Target, the terminase small subunit: MYLIECANAYLAAVQLEQKEMDYQTAFAVMMVKKQLQSHVEFLQSEEMKLAEKYGEKDEKGNVKWTERGTFPYRDADAAAGYQKERRALGMTQVEDDFTVQHAPVPEKITPMQLEALEKFIVFGGEG

Starting minibinder: MSKSEEELYEIYARLAEEYEREGIDLADLYTFLIGEDDDEYHGSVFFLLIRVIVEYQRKRRRRR

Here is the predicted structure of the unmutated complex.
Amino acid sequence: MYLIECANAYLAAVQLEQKEMDYQTAFAVMMVKKQLQSHVEFLQSEEMKLAEKYGEKDEKGNVKWTERGTFPYRDADAAAGYQKERRALGMTQVEDDFTVQHAPVPEKITPMQLEALEKFIVFGGEG
Amino acid sequence: MSKSEEELYEIYARLAEEYEREGIDLADLYTFLIGEDDDEYHGSVFFLLIRVIVEYQRKRRRRR
């Protein structure tokens, strides 16, 4: 399982959490978040390091964030380096030892959320 | 937390508040930002955006 899959599932769980849901679905979403939290925190820490490694700095040595929360690359080589290392970070494999959850079909879920959670939650199945 | 990371969190928190005031669902905020992130001259911080959404949700729940 790739770290990017963990991040996408975590995000889908966070998005579903904003909606009212029954206990079984709420428990499943909570367990997915709990199981993936350390992987997501690792990704967040490593991504910040990459932005610091490749981003243009101000006179105080801080990354020059834009108003949209992006950062300018120092140069074209930095752009290539960031994109390569960020992809490799997301393609890092972790052990696939997560406990699959079971929940009833929610009233509303997007196709993107369904795809992101397909390895982690079985909806409406006779699990 | 680094000084750069603190500044980023503040930027994303402001964007989340602006989007919520405009009626944009926080569940869609991520899609909005990702659709415009990487280009030839600028990089984005995809995984850190997830943190901002979580922290903004926690802040909103405490206000209830």

The site spans several target helices and a loop running from Trp65 to Tyr73. The binder meets it with three helices and a long loop of its own. All structures here, and all verdicts on whether binding rises, falls or holds, come from computation rather than measurement. Every change is made in the binder, and the starting design serves as the first lead.

## Candidate 1

Problem: Determine whether changing serine 2 to isoleucine and glutamate 36 to tyrosine retains, exceeds or falls short of the current lead's predicted binding.

Solution: It falls far short. Binder Ser2 hydrogen-bonds to target Glu52, which isoleucine's side chain cannot do, while binder Glu36 has no stable contact. The candidate cannot be placed reliably, so the cause is uncertain.

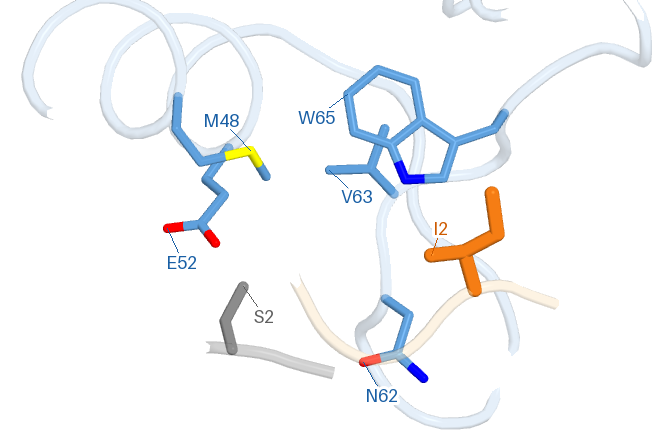
Serine 2 to isoleucine, overlaid on the earlier pose near target Glu52 and Trp65, with the old side chain gray, the new orange and target residues blue. The close-ups each come from a single predicted structure, whose polar contacts are dashed; the description keeps to bonds found in a majority of the models.

## Candidate 2

Problem: Do glutamate 5 to arginine, glutamate 40 to leucine and arginine 51 to glutamine leave predicted binding unchanged?

Solution: No, it goes down. In the lead, binder Glu5 rests against target Met48, and the other two positions only graze the target. Without a trustworthy pose, the loss cannot be traced.

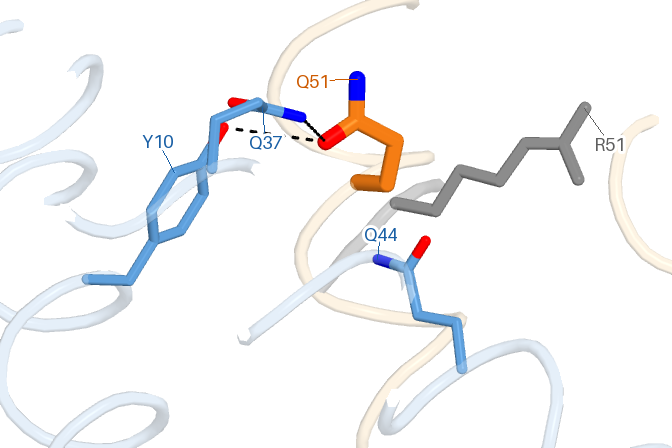
Arginine 51 to glutamine, with target Tyr10, Gln37 and Gln44.

## Candidate 3

Problem: Is the interaction likely to be reinforced by leucine 15 to arginine, histidine 42 to glutamate and valine 54 to aspartate?

Solution: Yes, greatly, and this becomes the current lead. Binder Arg15 keeps leucine's contact with target Arg68 and adds a hydrogen bond to its backbone. In the binder's loop, Glu42 gives up histidine's contact with target Pro72 but forms a salt bridge with Arg68 and a hydrogen bond to Thr70.

Binder Asp54 still touches target Val14, and now hydrogen-bonds to Tyr10 and pairs with Lys33, despite the like-charged Glu17 nearby. Matching these polar groups plausibly drives the gain, though no single change can be credited.

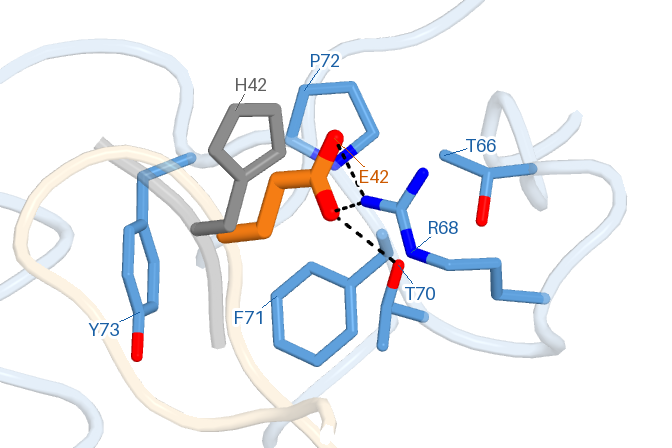
Histidine 42 to glutamate, with target Arg68, Thr70 and Phe71.

## Candidate 4

Problem: If we change tyrosine 41 to tryptophan and valine 45 to isoleucine, do we lose predicted affinity?

Solution: Yes, it falls. Binder position 41 keeps its backbone hydrogen bond to target Tyr73. Binder Ile45 touches target Trp65 but loses valine's contact with Glu47, so the larger side chain may fit less well.

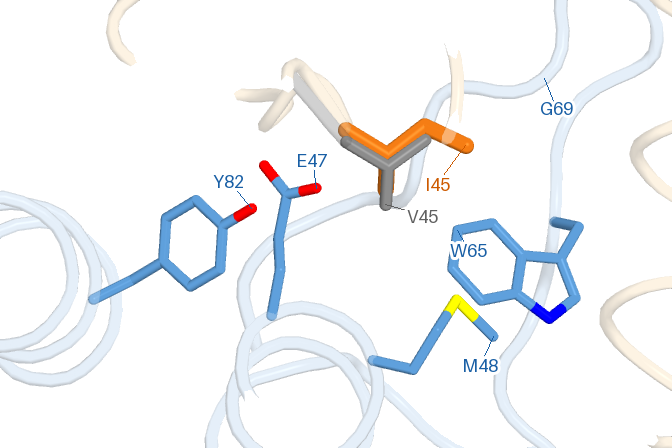
Valine 45 to isoleucine, with target Glu47 and Trp65.

## Candidate 5

Problem: Determine how arginine 15 to serine, leucine 26 to isoleucine and glycine 43 to tyrosine compare with the current lead in predicted binding.

Solution: They fall far short. Binder Ser15 no longer reaches target Arg68, and binder Ile26 loses target Gln18. The backbone hydrogen bond from binder Gly43 to target Phe71 also disappears, perhaps because a ring prevents the close approach that glycine allows.

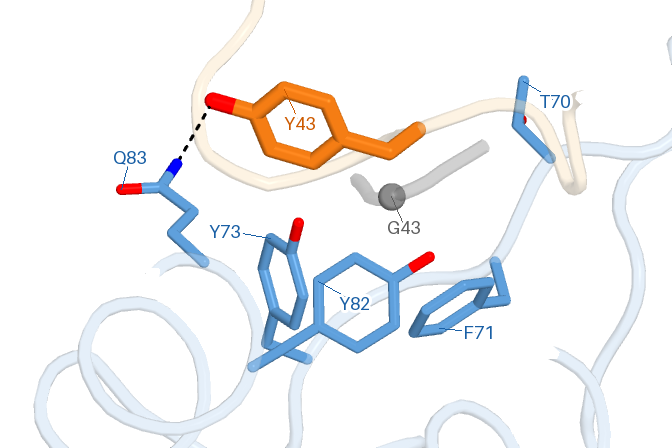
Glycine 43 to tyrosine, with target Thr70, Phe71 and Tyr73.

## Candidate 6

Problem: Do tyrosine 41 to serine and isoleucine 50 to alanine leave modelled binding unchanged?

Solution: No, it drops sharply. Binder Ser41 preserves the backbone bond to target Tyr73. Binder Ile50 sits against target Ala7, Tyr10 and Leu11, and alanine loses Ala7, probably leaving this hydrophobic patch underfilled.

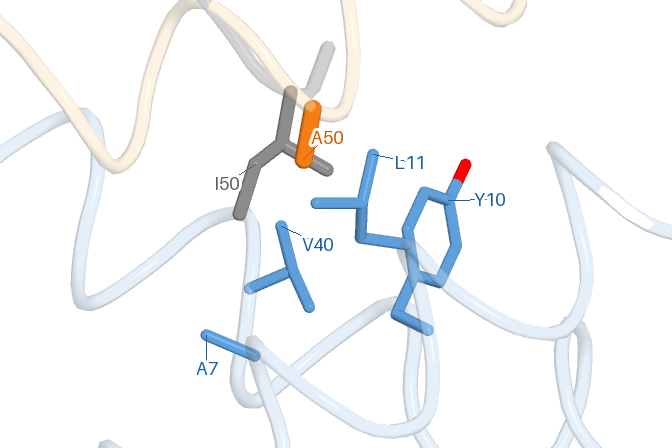
Isoleucine 50 to alanine, with target Ala7, Tyr10 and Leu11.

## Candidate 7

Problem: Are arginine 15 to leucine, valine 45 to isoleucine and isoleucine 50 to valine likely to reinforce the interaction?

Solution: No, they likely undermine it severely. Binder Leu15 cannot hydrogen-bond to target Arg68 as arginine does, and binder Val50 retains only target Tyr10. Binder Ile45 keeps valine's partners this time, making the other two changes likelier explanations.

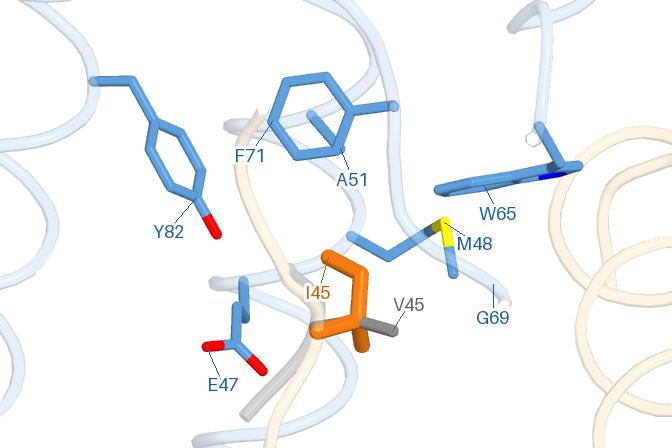
Valine 45 to isoleucine, with target Glu47, Met48 and Trp65.

## Candidate 8

Problem: If we change leucine 26 to proline and alanine 27 to glutamate, is affinity expected to suffer?

Solution: No, we gain predicted affinity, and this becomes the current lead. In the binder's second helix, Pro26 preserves the contact with target Gln18. Where alanine only brushes the surface, binder Glu27 lies against target Gln15 and forms a salt bridge with Lys19. That charge pair may explain the gain, although proline could contribute by stiffening the backbone.

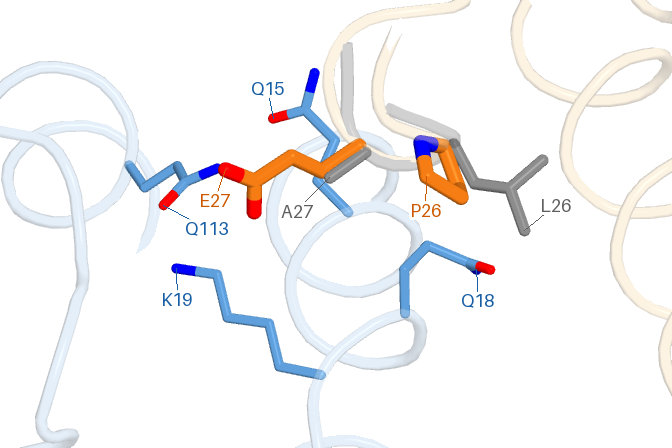
Leucine 26 to proline and alanine 27 to glutamate, with target Gln15, Gln18 and Lys19.

## Candidate 9

Problem: Determine whether serine 4 to asparagine with phenylalanine 47 to alanine matches the current lead's computed binding.

Solution: It falls far short. Binder Phe47 fills a largely hydrophobic pocket, and alanine loses target Ile4, Ala7, Arg86 and Leu89. That probably outweighs the new backbone hydrogen bond from binder Asn4 to target Trp65.

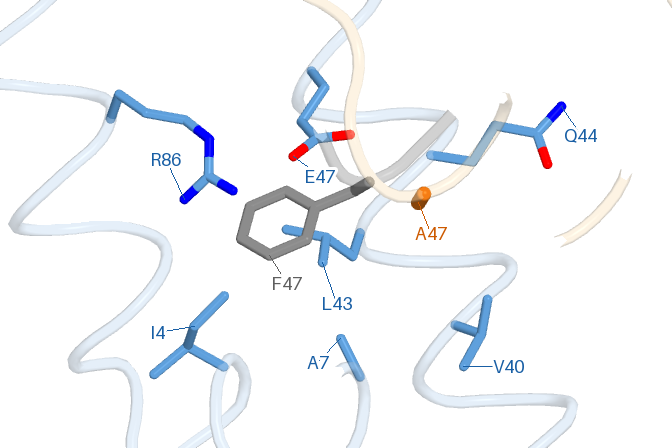
Phenylalanine 47 to alanine, with target Ile4, Ala7, Leu43 and Arg86.

## Candidate 10

Problem: Do leucine 8 to alanine and valine 45 to asparagine leave predicted binding unchanged?

Solution: No, it goes down. Binder Ala8 keeps target Trp65 but loses Met48 and Gly69. Binder Asn45 trades packing against target Glu47 and Trp65 for a hydrogen bond to the Gly69 backbone, which apparently does not repay the lost nonpolar contact.

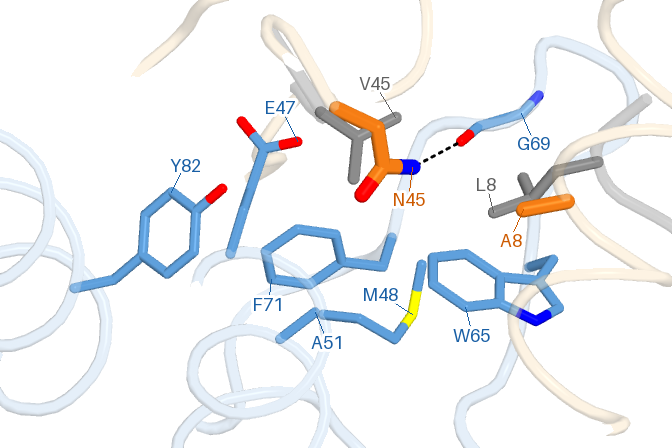
Leucine 8 to alanine and valine 45 to asparagine, with target Met48, Trp65 and Gly69.

## Candidate 11

Problem: Is the interaction likely to be reinforced by serine 4 to asparagine, arginine 51 to leucine and isoleucine 53 to methionine?

Solution: No, it is likely left about as is, and the lead stays. Binder Asn4 hydrogen-bonds to target Glu52 and Trp65. Binder Leu51 keeps target Gln44 and adds Tyr10, Val40 and Glu41, while binder Met53 makes no lasting contact. The contacts do not explain why these additions bring no gain.

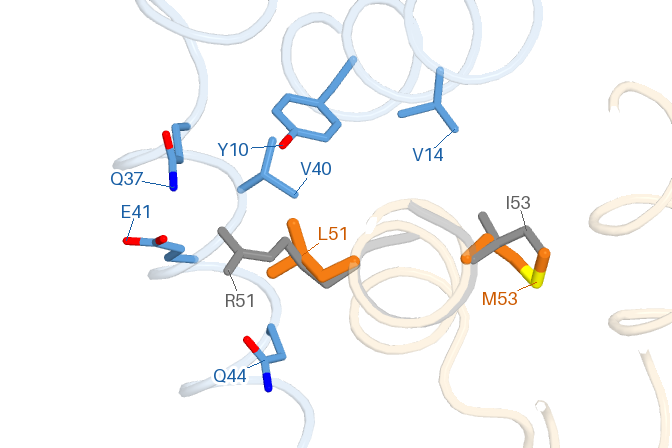
Arginine 51 to leucine and isoleucine 53 to methionine, with target Tyr10, Val14, Val40 and Gln44.

## Candidate 12

Problem: If we change arginine 15 to leucine, glycine 35 to alanine and valine 45 to asparagine, do we lose modelled affinity?

Solution: Yes, it falls steeply. Binder Leu15 forfeits the hydrogen bond to target Arg68, and binder Ile11 and Tyr12 lose that residue too, suggesting a looser hold on the loop. Binder Asn45 bonds to the target's Gly69 backbone but loses Glu47. Binder position 35 has no steady contact either way.

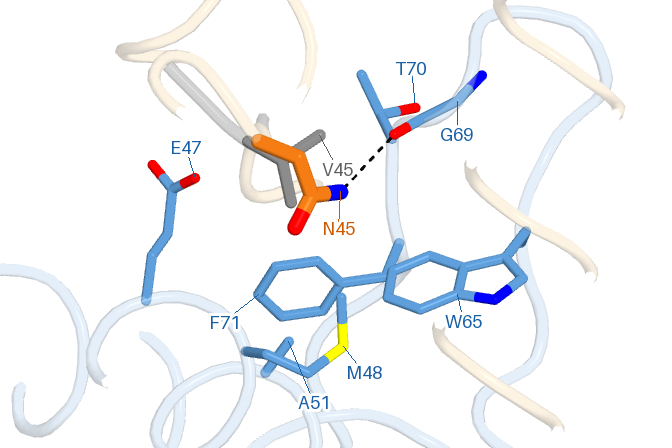
Valine 45 to asparagine, with target Glu47, Trp65 and Gly69.

## Candidate 13

Problem: Determine where glutamate 5 to threonine with serine 44 to phenylalanine stands against the current lead's predicted binding.

Solution: It falls far short. Binder Glu5 hydrogen-bonds to target Gln44 and leans on Met48, both of which threonine scarcely reaches. Binder Phe44 touches target Thr70 but loses the backbone bond to Arg86. The binder's salt bridge to target Lys19 also goes, hinting at a wider shift.

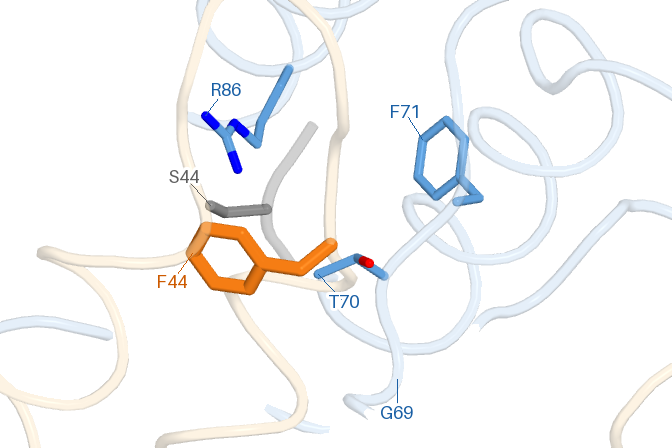
Serine 44 to phenylalanine, with target Thr70, Phe71 and Arg86.

## Candidate 14

Problem: Do isoleucine 11 to methionine, aspartate 38 to serine and phenylalanine 46 to leucine leave computed binding unchanged?

Solution: No, it declines. Binder Met11 touches target Glu67 instead of Arg68 and Gly69. Uncharged binder Ser38 loses the salt bridge to target Arg86 and the contact with Gln83. Binder Leu46 keeps phenylalanine's partners, so it seems the least likely cause.

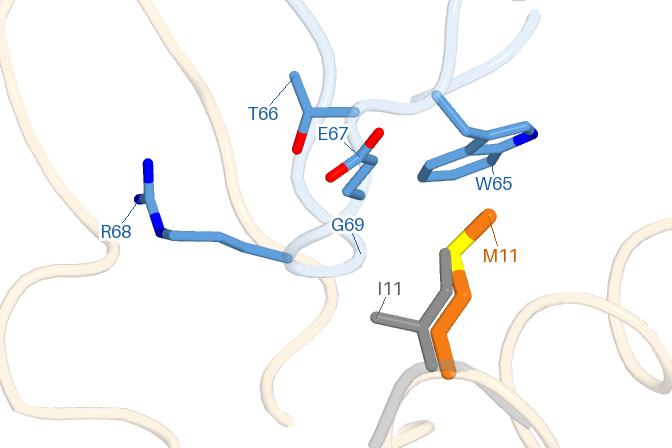
Isoleucine 11 to methionine, with target Glu67, Arg68 and Gly69.

## Candidate 15

Problem: Are glutamate 5 to aspartate, isoleucine 11 to methionine and glutamate 40 to valine likely to reinforce the interaction?

Solution: No, they likely weaken it greatly. Binder Asp5 keeps the charge but appears too short to engage target Gln44 and Met48. Binder Met11 only skims the target loop where isoleucine sits snugly, and binder position 40 remains peripheral.

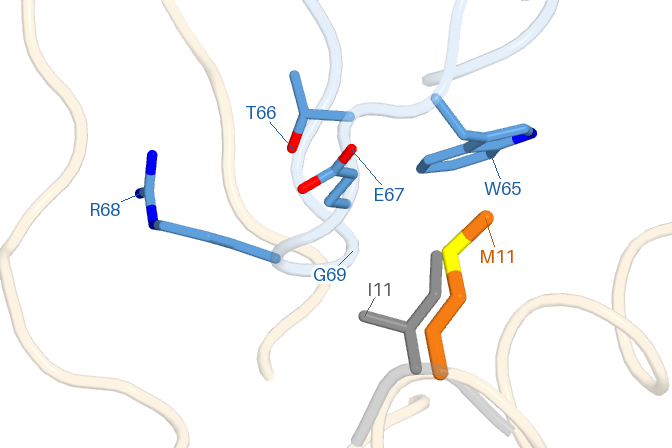
Isoleucine 11 to methionine, with target Trp65 through Gly69.

## Candidate 16

Problem: If we change isoleucine 24 to glutamate and glutamine 57 to serine, do we lose predicted affinity?

Solution: Yes, by a wide margin. Binder Ser57 still hydrogen-bonds to target Gln18 but no longer packs against it, and binder position 24 has no stable target contact. These differences hardly explain the drop; replacing a hydrophobic residue with a charged one might disturb the binder's own fold.

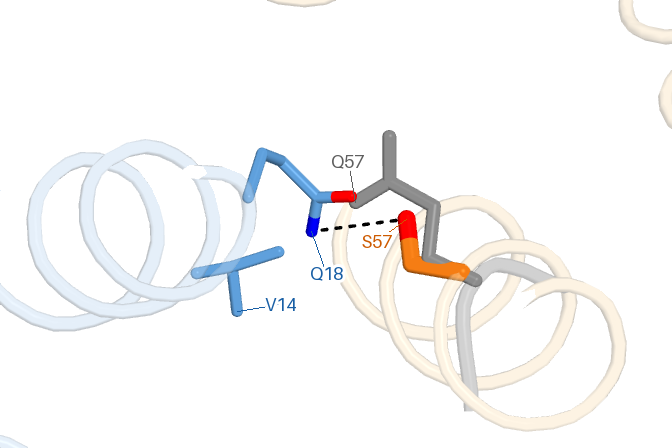
Glutamine 57 to serine, with target Val14 and Gln18.

## Candidate 17

Problem: Determine whether serine 44 to threonine with phenylalanine 47 to alanine retains the current lead's expected binding.

Solution: It falls short. Binder Thr44 preserves the backbone bonds to target Tyr82 and Arg86. Binder Ala47 again vacates much of the pocket, the probable cause, although the decline is milder than in candidate 9.

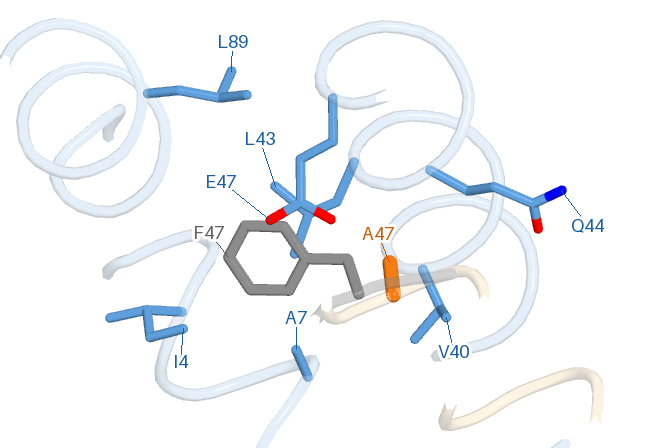
Phenylalanine 47 to alanine, with target Ile4, Ala7, Leu43 and Leu89.

## What the target wants

The best design overall is candidate 8, which also carries the changes from candidate 3 and is predicted to bind far better than the start.

Final sequence: MSKSEEELYEIYARRAEEYEREGIDPEDLYTFLIGEDDDEYEGSVFFLLIRVIDEYQRKRRRRR

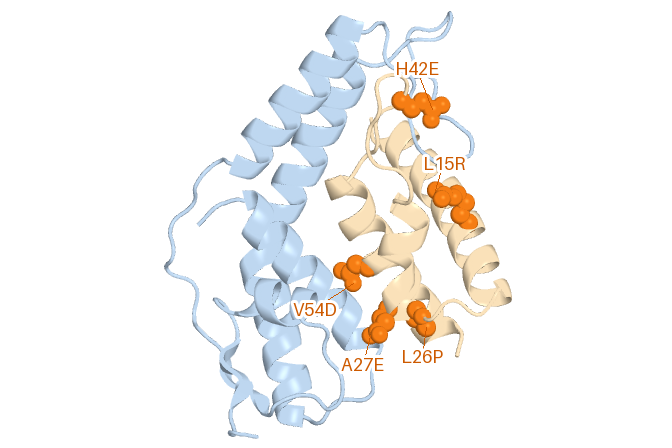
The final complex, target pale blue and binder pale orange, with side chains that differ from the start as orange spheres.

The predictions favor a well-filled hydrophobic center. Binder Phe47 and Ile50 supply bulk against the target helix bearing Ala7, while binder Leu8, Ile11 and Val45 fit against the target's loop from Trp65 to Gly69.

Around that center, they favor matched charges: binder Glu27 with target Lys19, binder Asp38 with target Arg86, binder Glu42 with target Arg68, and binder Asp54 with target Lys33. Long polar side chains suit binder positions 5 and 15, reaching target Gln44 and the Arg68 backbone respectively. Glycine at binder position 43 appears to let the two loops pair through their backbones.

Because the changes come in groups, each preference is an inference. The predictions argue against shrinking binder positions 5, 8, 47 or 50, replacing binder Ile11, Arg15 or Val45, and putting bulky rings at binder positions 43 or 44.